# Fitting an antibody Fv to the helices of a glycosyltransferase

The starting design was a 227-residue antibody Fv, set against a helical surface of a glycosyltransferase family 2 protein from Blastocatellia. The target sequence may cover just one domain of that protein.

Target: MDEDARVQMLHGDLLHYSVHGAAHHHRMIGERYAPLAARQMFERGRRTSPLQIALAGPAAWARSFLLKGGFRDGLAGFSIASFAAHHAFLKHLLLWERQQKKESEVRSQKSE

Starting Fv: VH: EVQLVESGGGLVQPGGSLRLSCAASGFELEIYFTHWVRQAPGKGLEWVASILHFLDITYYADSVKGRFTISADTSKNTAYLQMNSLRAEDTAVYYCARDSNGALGYWGQGTLVTVSS VL: DIQMTQSPSSLSASVGDRVTITCRASQRVDDDGRLAWYQQKPGKAPKLLIYSDDKLQSGVPSRFSGSRSGTDFTLTISSLQPEDFATYYCQQNLGGTPATFGQGTKVEIK

A model of the two together, with the target as the first chain:
Amino acid sequence: MDEDARVQMLHGDLLHYSVHGAAHHHRMIGERYAPLAARQMFERGRRTSPLQIALAGPAAWARSFLLKGGFRDGLAGFSIASFAAHHAFLKHLLLWERQQKKESEVRSQKSE
Amino acid sequence: EVQLVESGGGLVQPGGSLRLSCAASGFELEIYFTHWVRQAPGKGLEWVASILHFLDITYYADSVKGRFTISADTSKNTAYLQMNSLRAEDTAVYYCARDSNGALGYWGQGTLVTVSS
Amino acid sequence: DIQMTQSPSSLSASVGDRVTITCRASQRVDDDGRLAWYQQKPGKAPKLLIYSDDKLQSGVPSRFSGSRSGTDFTLTISSLQPEDFATYYCQQNLGGTPATFGQGTKVEIK
Repeated sequence: MDEDARVQMLHGDLLHYSVHGAAHHHRMIGERYAPLAARQMFERGRRTSPLQIALAGPAAWARSFLLKGGFRDGLAGFSIASFAAHHAFLKHLLLWERQQKKESEVRSQKSE
Repeated sequence: EVQLVESGGGLVQPGGSLRLSCAASGFELEIYFTHWVRQAPGKGLEWVASILHFLDITYYADSVKGRFTISADTSKNTAYLQMNSLRAEDTAVYYCARDSNGALGYWGQGTLVTVSS
Repeated sequence: DIQMTQSPSSLSASVGDRVTITCRASQRVDDDGRLAWYQQKPGKAPKLLIYSDDKLQSGVPSRFSGSRSGTDFTLTISSLQPEDFATYYCQQNLGGTPATFGQGTKVEIK
């Protein structure tokens, strides 16, 4: 595939995506996608830590931008990687909050 | 106009494999959840699998986990359901649907999968 | 996981009747409590009627309404029309897992 043609096709799709959907996707990540992922992780007994919270975003960004070749798509590729990073960070942070709420409830029950 | 068209259904023997396709038009499949929902003859609706491609999110019903794989090809604006180790109880009409405000607002017409000896 | 129980499983009604279908969750349905209702006619794909508990999908007649009280969700048809004879399903947790449908309620002509 010609690199310029591939970049133009992806850029066009991402411009459409950015123009019509950036605020929408930001809202959906915060209201639905990350909370649902965190709930499922919590129900399956998965745990997270402050280190994992700190690294989840950068790791997802690197996977999207570097390993999946997002750097070839300019601002659009950066934007997709940034949304993936935000999702990964937020789901781990929300998982941590569920862990802390559970531990607090257990302590309260023991104190009573 | 938002459209979803399923294809790839047919007759297959138990233990066999089949790949369903969901061709999307009128929207970018990559940025919406796409769902597979099945309905056995004379029975209710059963959710099967979901994908949100741009965030690498997939979910599976327990009944199909390990046997079915949902995927997408964004260059073709198409989602797929690879069904392996098929069983008689997998016999159903398989619908492809797009998420809309937390509900399934757009549906295909369905494709029939029959698993029989 | 969450079970959705619809009642009744079937009902017979006349044109003009008020029809109520209930869907009960075995436990709290999602943190924001979102539920959807679908209509399905034989040989056709389901059609979305209600989303987010009580919001009417575009193109759906205003005789359809949804409501919620705790874990009980209700679809109401205020004045049944001939085209409303169909099977109705509730569903929770759209856009995530697990997506669970009720068993369905068949509305038949009396």

All the structures and binding outcomes here were predicted, and none was measured. Numbering runs sequentially along each chain, with no antibody scheme. Binder residues carry a VH or VL label, and the rest belong to the target.

CDR-H2 supplied much of the initial contact. VH Leu55 nestled among the target's Ile29, Tyr33, Ala84 and His87, with VH Leu52 also on Tyr33, VH Phe54 on His25 and Phe83, and VH Ile57 on His87. VH Asp56 formed salt bridges with Arg63 and Lys68, and VH Tyr59 rested on Gln40.

In CDR-H1, VH Phe33 met the target's Tyr33, while VH Ile31 lay against Tyr17 and His25, hydrogen-bonding to the latter through the backbone. VL Thr97 hydrogen-bonded to Gln40, and VL Arg34 sat against Arg32.

A script chose the edits. Each variant was built on the best design so far, the baseline, and compared with it.

## CDR-H2 and CDR-L1

The first variant put alanine in place of VH Leu52 and asparagine in place of VL Arg34. Computed binding went down, and the starting design remained the baseline. The leucine had covered part of Tyr33, and the arginine had pressed against the like charge of Arg32. The variant could not be placed with confidence, so its contacts are unknown. Lost hydrophobic packing may have outweighed any relief from repulsion, but the edits were not tested separately.

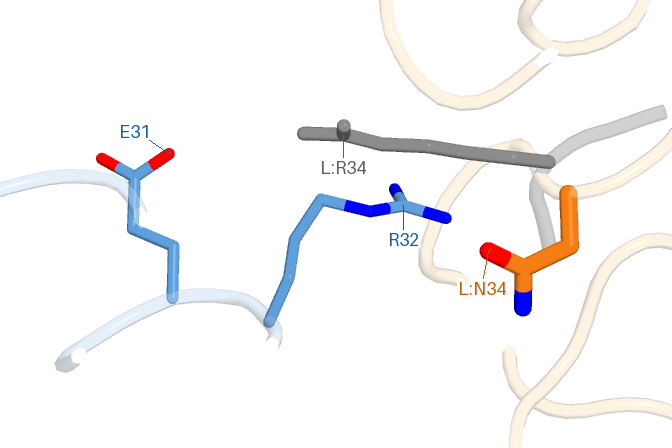
Asparagine in place of VL Arg34, laid onto the earlier pose near target Glu31 and Arg32, with the old side chain gray, the new one orange and the target's residues blue. These views use one predicted model apiece and draw its polar contacts as dashes; the text follows the consensus of the predictions, so the two can differ.

Tyrosine in place of VH Phe54 gave a predicted gain and was carried forward. The ring moved from His25 and Phe83 onto Ile80. Elsewhere, VL Gly96 picked up a backbone hydrogen bond to Gln40, and VH Ile31 lost its own to His25. Tyrosine keeps a large aromatic face while adding a hydroxyl, which plausibly suits a spot bordered by both hydrophobic side chains and a histidine.

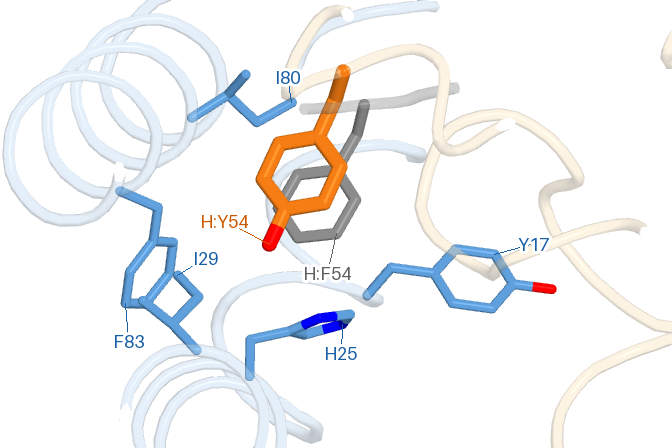
Tyrosine in place of VH Phe54, with target His25, Ile80 and Phe83.

With glutamate in place of VH Ile57, the Fv was more likely to bind, by the model, and this became the baseline. Isoleucine had simply leaned on His87. Glutamate kept that contact, added a hydrogen bond to the same histidine and formed a salt bridge with Lys91. The likely explanation is that its carbon stem could still pack while its carboxylate satisfied polar neighbors that isoleucine could not.

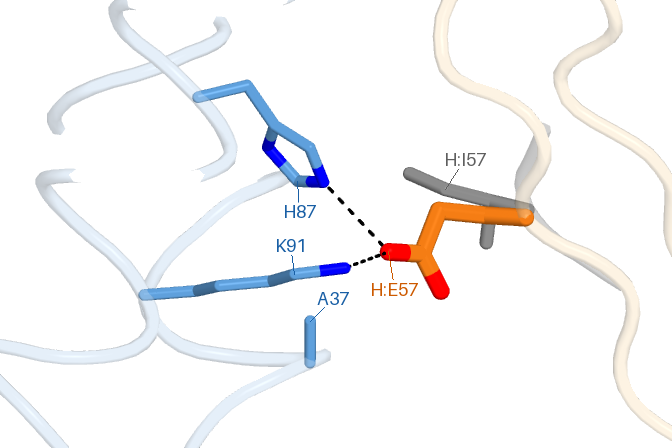
Glutamate in place of VH Ile57, with target Ala37, His87 and Lys91.

## CDR-H3

Next came tyrosine in place of VH Ser100, together with phenylalanine in place of VH Gly102. Computed binding went up, and both edits joined the baseline. Where glycine had only grazed Met28 and Arg32, the new ring lay across Met28, Glu31 and Arg32. VH Phe33 also came to rest on Arg32, VH Asp99 formed a salt bridge with it, and VL Arg34 no longer crowded its charge.

Neither serine nor tyrosine at VH position 100 held a lasting contact. The changes therefore point toward better surroundings for Arg32, though the gain belongs to the pair of edits.

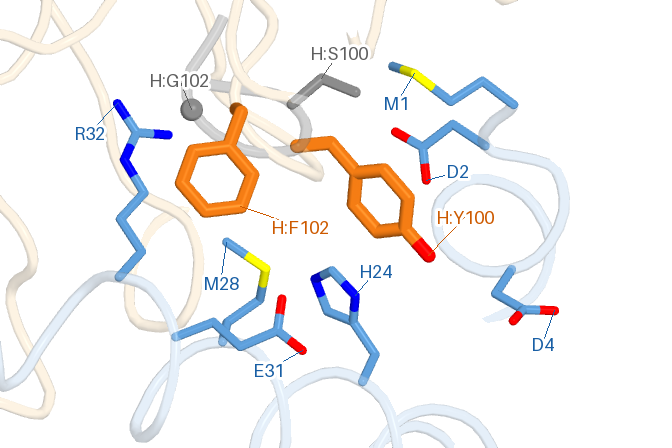
Phenylalanine in place of VH Gly102 and tyrosine in place of VH Ser100, with target residues including Asp2, His24, Met28, Glu31 and Arg32.

Tryptophan in place of VH Tyr100 and asparagine in place of VH Tyr106 left predicted binding about level, so the baseline stood. Neither position engaged the target consistently before or after. A larger ring presumably adds little when it has no surface to settle on.

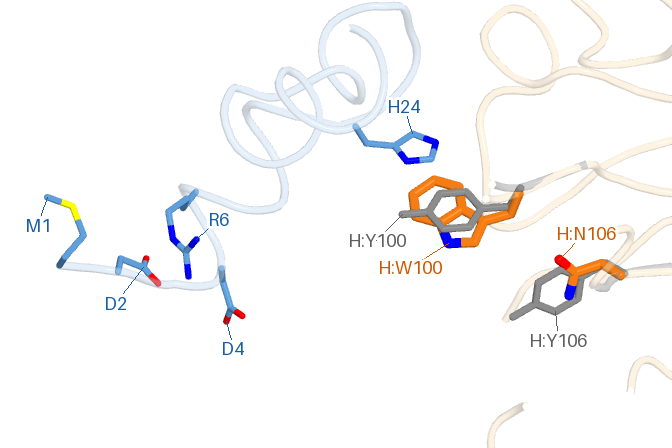
Tryptophan in place of VH Tyr100 and asparagine in place of VH Tyr106, with target Met1, Asp2, Asp4, Arg6 and His24.

Tyrosine in place of VH Arg98 brought a large predicted loss and was dropped. Neither side chain kept hold of the target, yet the pose shifted. VH Tyr54 left Ile80 for His25 and Phe83, and VH Leu55 came away from Tyr33. Direct contacts at the edited position cannot explain this. An arginine at the base of CDR-H3 often supports the loop's shape, and it may have done so here.

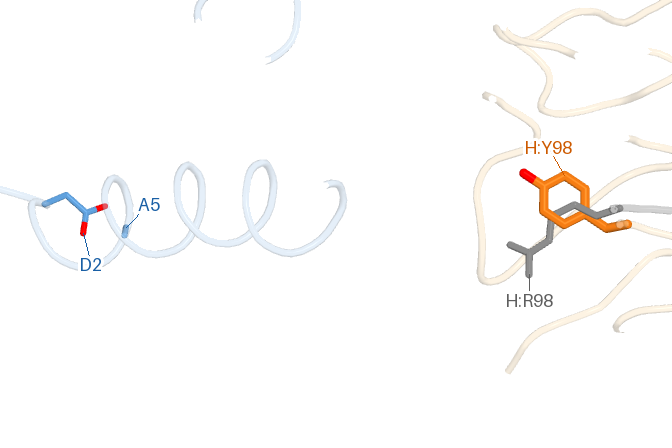
Tyrosine in place of VH Arg98, with target Asp2 and Ala5.

## CDR-H2 and its neighboring loops

Tyrosine in place of VH Leu55, combined with asparagine in place of VH Asp99, made the Fv far less likely to bind, by the model. The pair was discarded. Leucine had fitted among Ile29, Tyr33, Ala84 and His87, and aspartate had paired with Arg32. No reliable pose emerged for the variant. A rigid ring could be too large for the leucine's niche, and a neutral amide cannot form a salt bridge, so either edit might have been responsible.

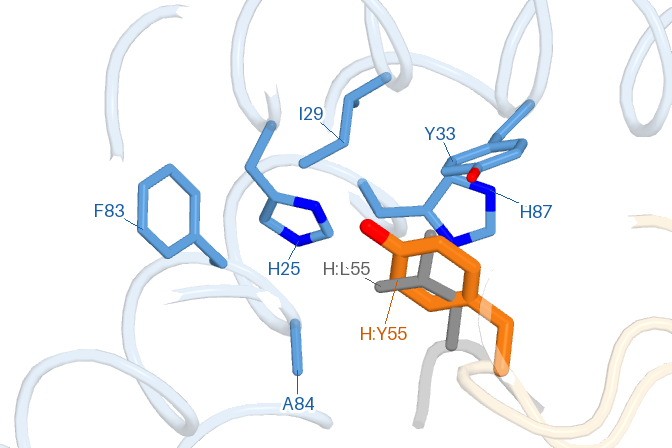
Tyrosine in place of VH Leu55, with target residues including Ile29, Tyr33, Ala84 and His87.

Computed binding fell steeply with leucine in place of VH Glu57 and lysine in place of VH Tyr100, and neither was kept. Leucine still touched His87 but gave up the hydrogen bond and the salt bridge to Lys91. The lysine found a new salt bridge with Asp2. Meanwhile the pose moved, taking VH Phe33 off Arg32 and Leu36, and VL Pro98 off Leu36. The result agrees with the earlier preference for glutamate over isoleucine, although the lysine may also have drawn the Fv out of position.

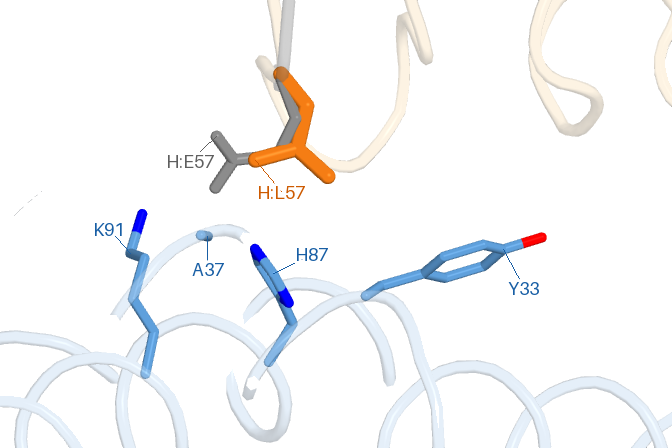
Leucine in place of VH Glu57, with target Tyr33, Ala37, His87 and Lys91.

Histidine in place of VH Tyr54 and valine in place of VL Thr97 produced a predicted loss, leaving the baseline unchanged. By this stage the tyrosine was hydrogen-bonding to His25 as well as resting on Ile80. Histidine preserved both interactions and packed against His25 too, but VH Ile31 lost its hold on Tyr17 and His25. Valine, like threonine, only brushed Leu36. The cost may have come from the neighboring loop, since the edited residues kept their contacts.

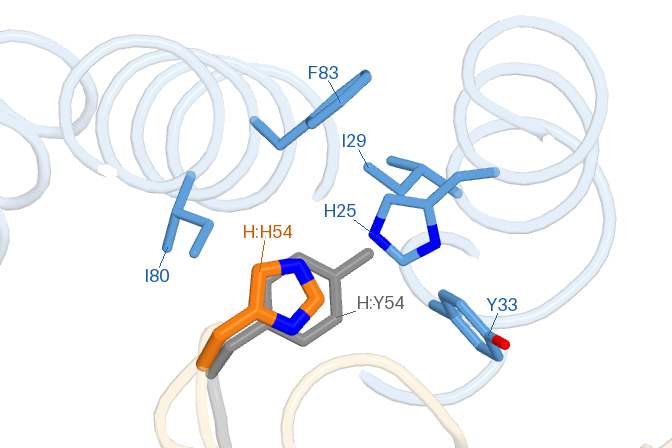
Histidine in place of VH Tyr54, with target residues including His25, Ile80 and Phe83.

## CDR-H1 and CDR-L3

Another variant paired valine in place of VH Phe27 with tyrosine in place of VL Gly96. It was less likely to bind, by the model, and was set aside. VH position 27 had no regular partner on the target in either form. The glycine had skimmed Leu36 and Arg39, whereas tyrosine lay on Gln40 in a shifted pose. VH Tyr54 gained packing on His25, Phe83 and Ala84, but VH Glu57 lost its hydrogen bond to His87. Either the added bulk or altered support for CDR-H1 could have moved the Fv.

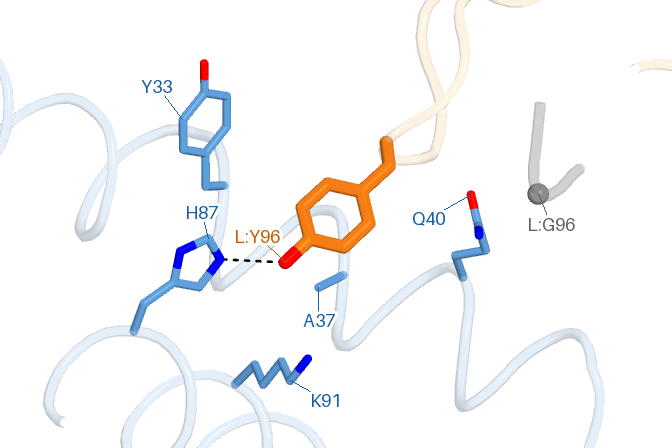
Tyrosine in place of VL Gly96, with the old binder laid onto the new pose and target residues including Ala37, Gln40 and His87.

A large predicted loss followed from tyrosine in place of VH Ile31, which was not retained. Isoleucine had sat on Tyr17 and His25, but the tyrosine went to Ile80 and the Fv shifted. VH Tyr54 gained packing on His25, while VH Phe33 lost Arg32 and Leu36, and VH Leu55 lost Ala84. Because this edit came alone, it suggests that the compact isoleucine helped seat the central contacts in a way the longer ring could not.

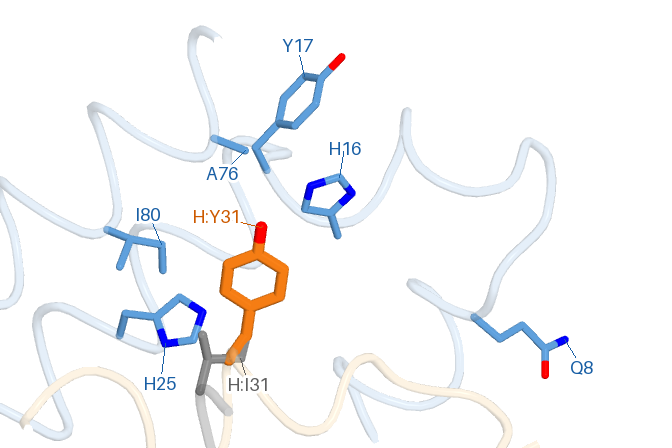
Tyrosine in place of VH Ile31, with target residues including Tyr17, His25 and Ile80.

When leucine went in place of VL Gly95, computed binding went down, and the baseline kept its glycine. That residue had made only glancing contact with Arg39 and Glu43. Leucine reached Pro35 in a changed pose, and VH Tyr32 gained Tyr17. However, VH Phe33 parted from Arg32 and Leu36, and the salt bridge from VH Asp99 to Arg32 broke. New packing at the rim seems to have come at the expense of the center.

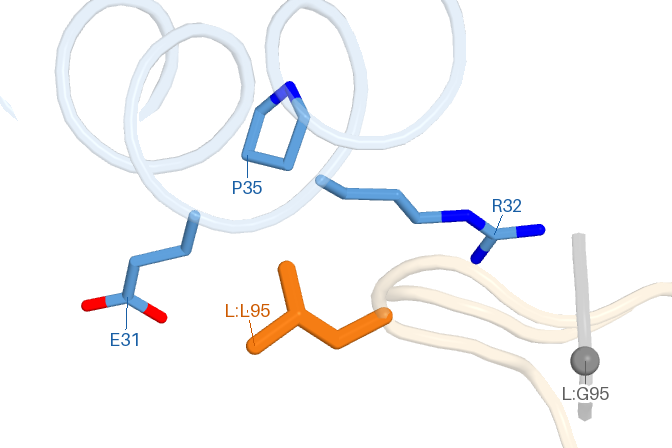
Leucine in place of VL Gly95, with the old binder laid onto the new pose near target Glu31, Arg32 and Pro35.

## The surface from Met28 to Gln40

Tryptophan in place of VH Phe33 and methionine in place of VH Arg98 made for a predicted loss and were not carried forward. Tryptophan covered the same Arg32, Tyr33 and Leu36 as phenylalanine, and methionine, like arginine, had no persistent target contact. The contacts leave the result unexplained. It fits a supporting role for VH Arg98, but the larger ring could also have contributed.

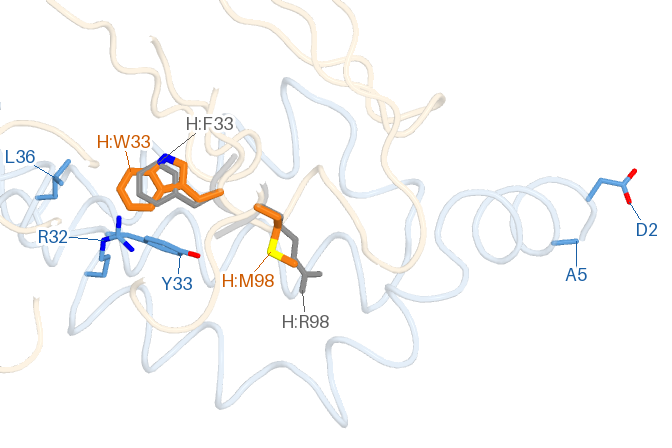
Tryptophan in place of VH Phe33 and methionine in place of VH Arg98, with target Asp2, Ala5, Arg32, Tyr33 and Leu36.

Glutamate in place of VH Phe102 made little difference to computed binding, so phenylalanine stayed. The pose shifted, and glutamate gave up the ring's contact with Glu31, but it still lay along Met28 and Arg32 and added a salt bridge to the arginine. Charge pairing apparently made up for the smaller packing surface.

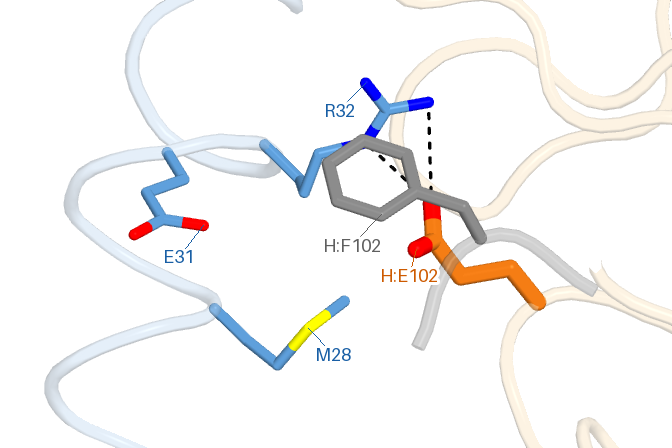
Glutamate in place of VH Phe102, with target Met28, Glu31 and Arg32.

With phenylalanine in place of VH Tyr59 and histidine in place of VL Tyr51, the Fv was about as likely to bind, by the model, and the baseline held. Phenylalanine kept the tyrosine's packing on Leu36 and Gln40 and also touched Ala37, suggesting that the hydroxyl was dispensable. VL position 51, in the framework, made no sustained target contact with either side chain.

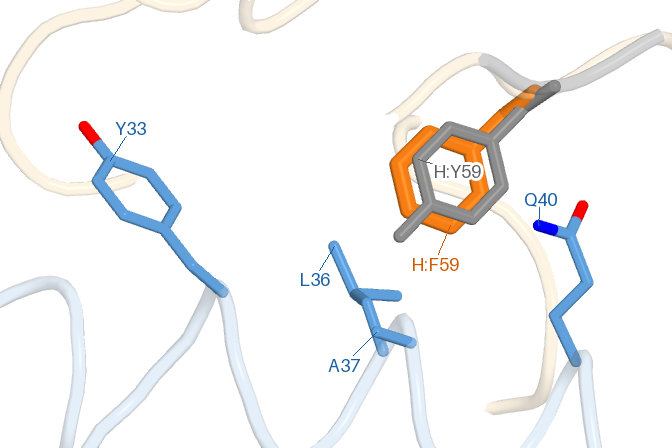
Phenylalanine in place of VH Tyr59, with target Tyr33, Leu36, Ala37 and Gln40.

## The interface as a whole

The best design overall carried VH Tyr54, VH Glu57, VH Tyr100 and VH Phe102, with VL unchanged. It was far more likely to bind than the start, by the model, and its interface was predicted with confidence.

Final Fv: VH: EVQLVESGGGLVQPGGSLRLSCAASGFELEIYFTHWVRQAPGKGLEWVASILHYLDETYYADSVKGRFTISADTSKNTAYLQMNSLRAEDTAVYYCARDYNFALGYWGQGTLVTVSS VL: DIQMTQSPSSLSASVGDRVTITCRASQRVDDDGRLAWYQQKPGKAPKLLIYSDDKLQSGVPSRFSGSRSGTDFTLTISSLQPEDFATYYCQQNLGGTPATFGQGTKVEIK

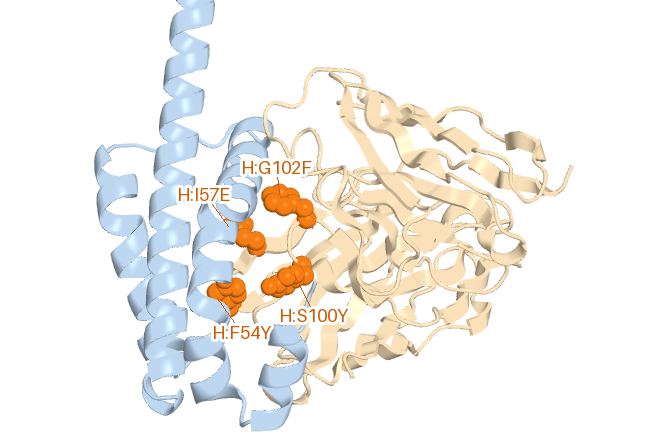
The whole final complex, with the target pale blue, the binder pale orange and the side chains that differ from the start as orange spheres.

The predictions favor a hydrophobic center with well-matched charges around it. VH Leu52, VH Leu55 and VH Phe33 surround the target's Tyr33, and VH Ile31 provides a compact contact with Tyr17 and His25. Tyrosine is preferred at VH position 54, between His25 and Ile80, while either tyrosine or phenylalanine appears to serve at VH position 59, against Leu36 and Gln40.

Acidic side chains suit the target's basic residues: VH Asp56 for Arg63 and Lys68, VH Glu57 for His87 and Lys91, and VH Asp99 for Arg32. That arginine also takes a backbone hydrogen bond from VL Pro98, and VH position 102 can cover it and Met28 with either phenylalanine or glutamate.

The predictions argue against tyrosine at VH position 31, leucine at VL position 95, a purely hydrophobic side chain at VH position 57, and replacing VH Arg98. Paired edits give more tentative warnings about shrinking VH Leu52 or enlarging VH Leu55 or VL Gly96. Across these variants, a new contact at the edge did not pay when it came with a loss of packing around Arg32, Tyr33 and Leu36.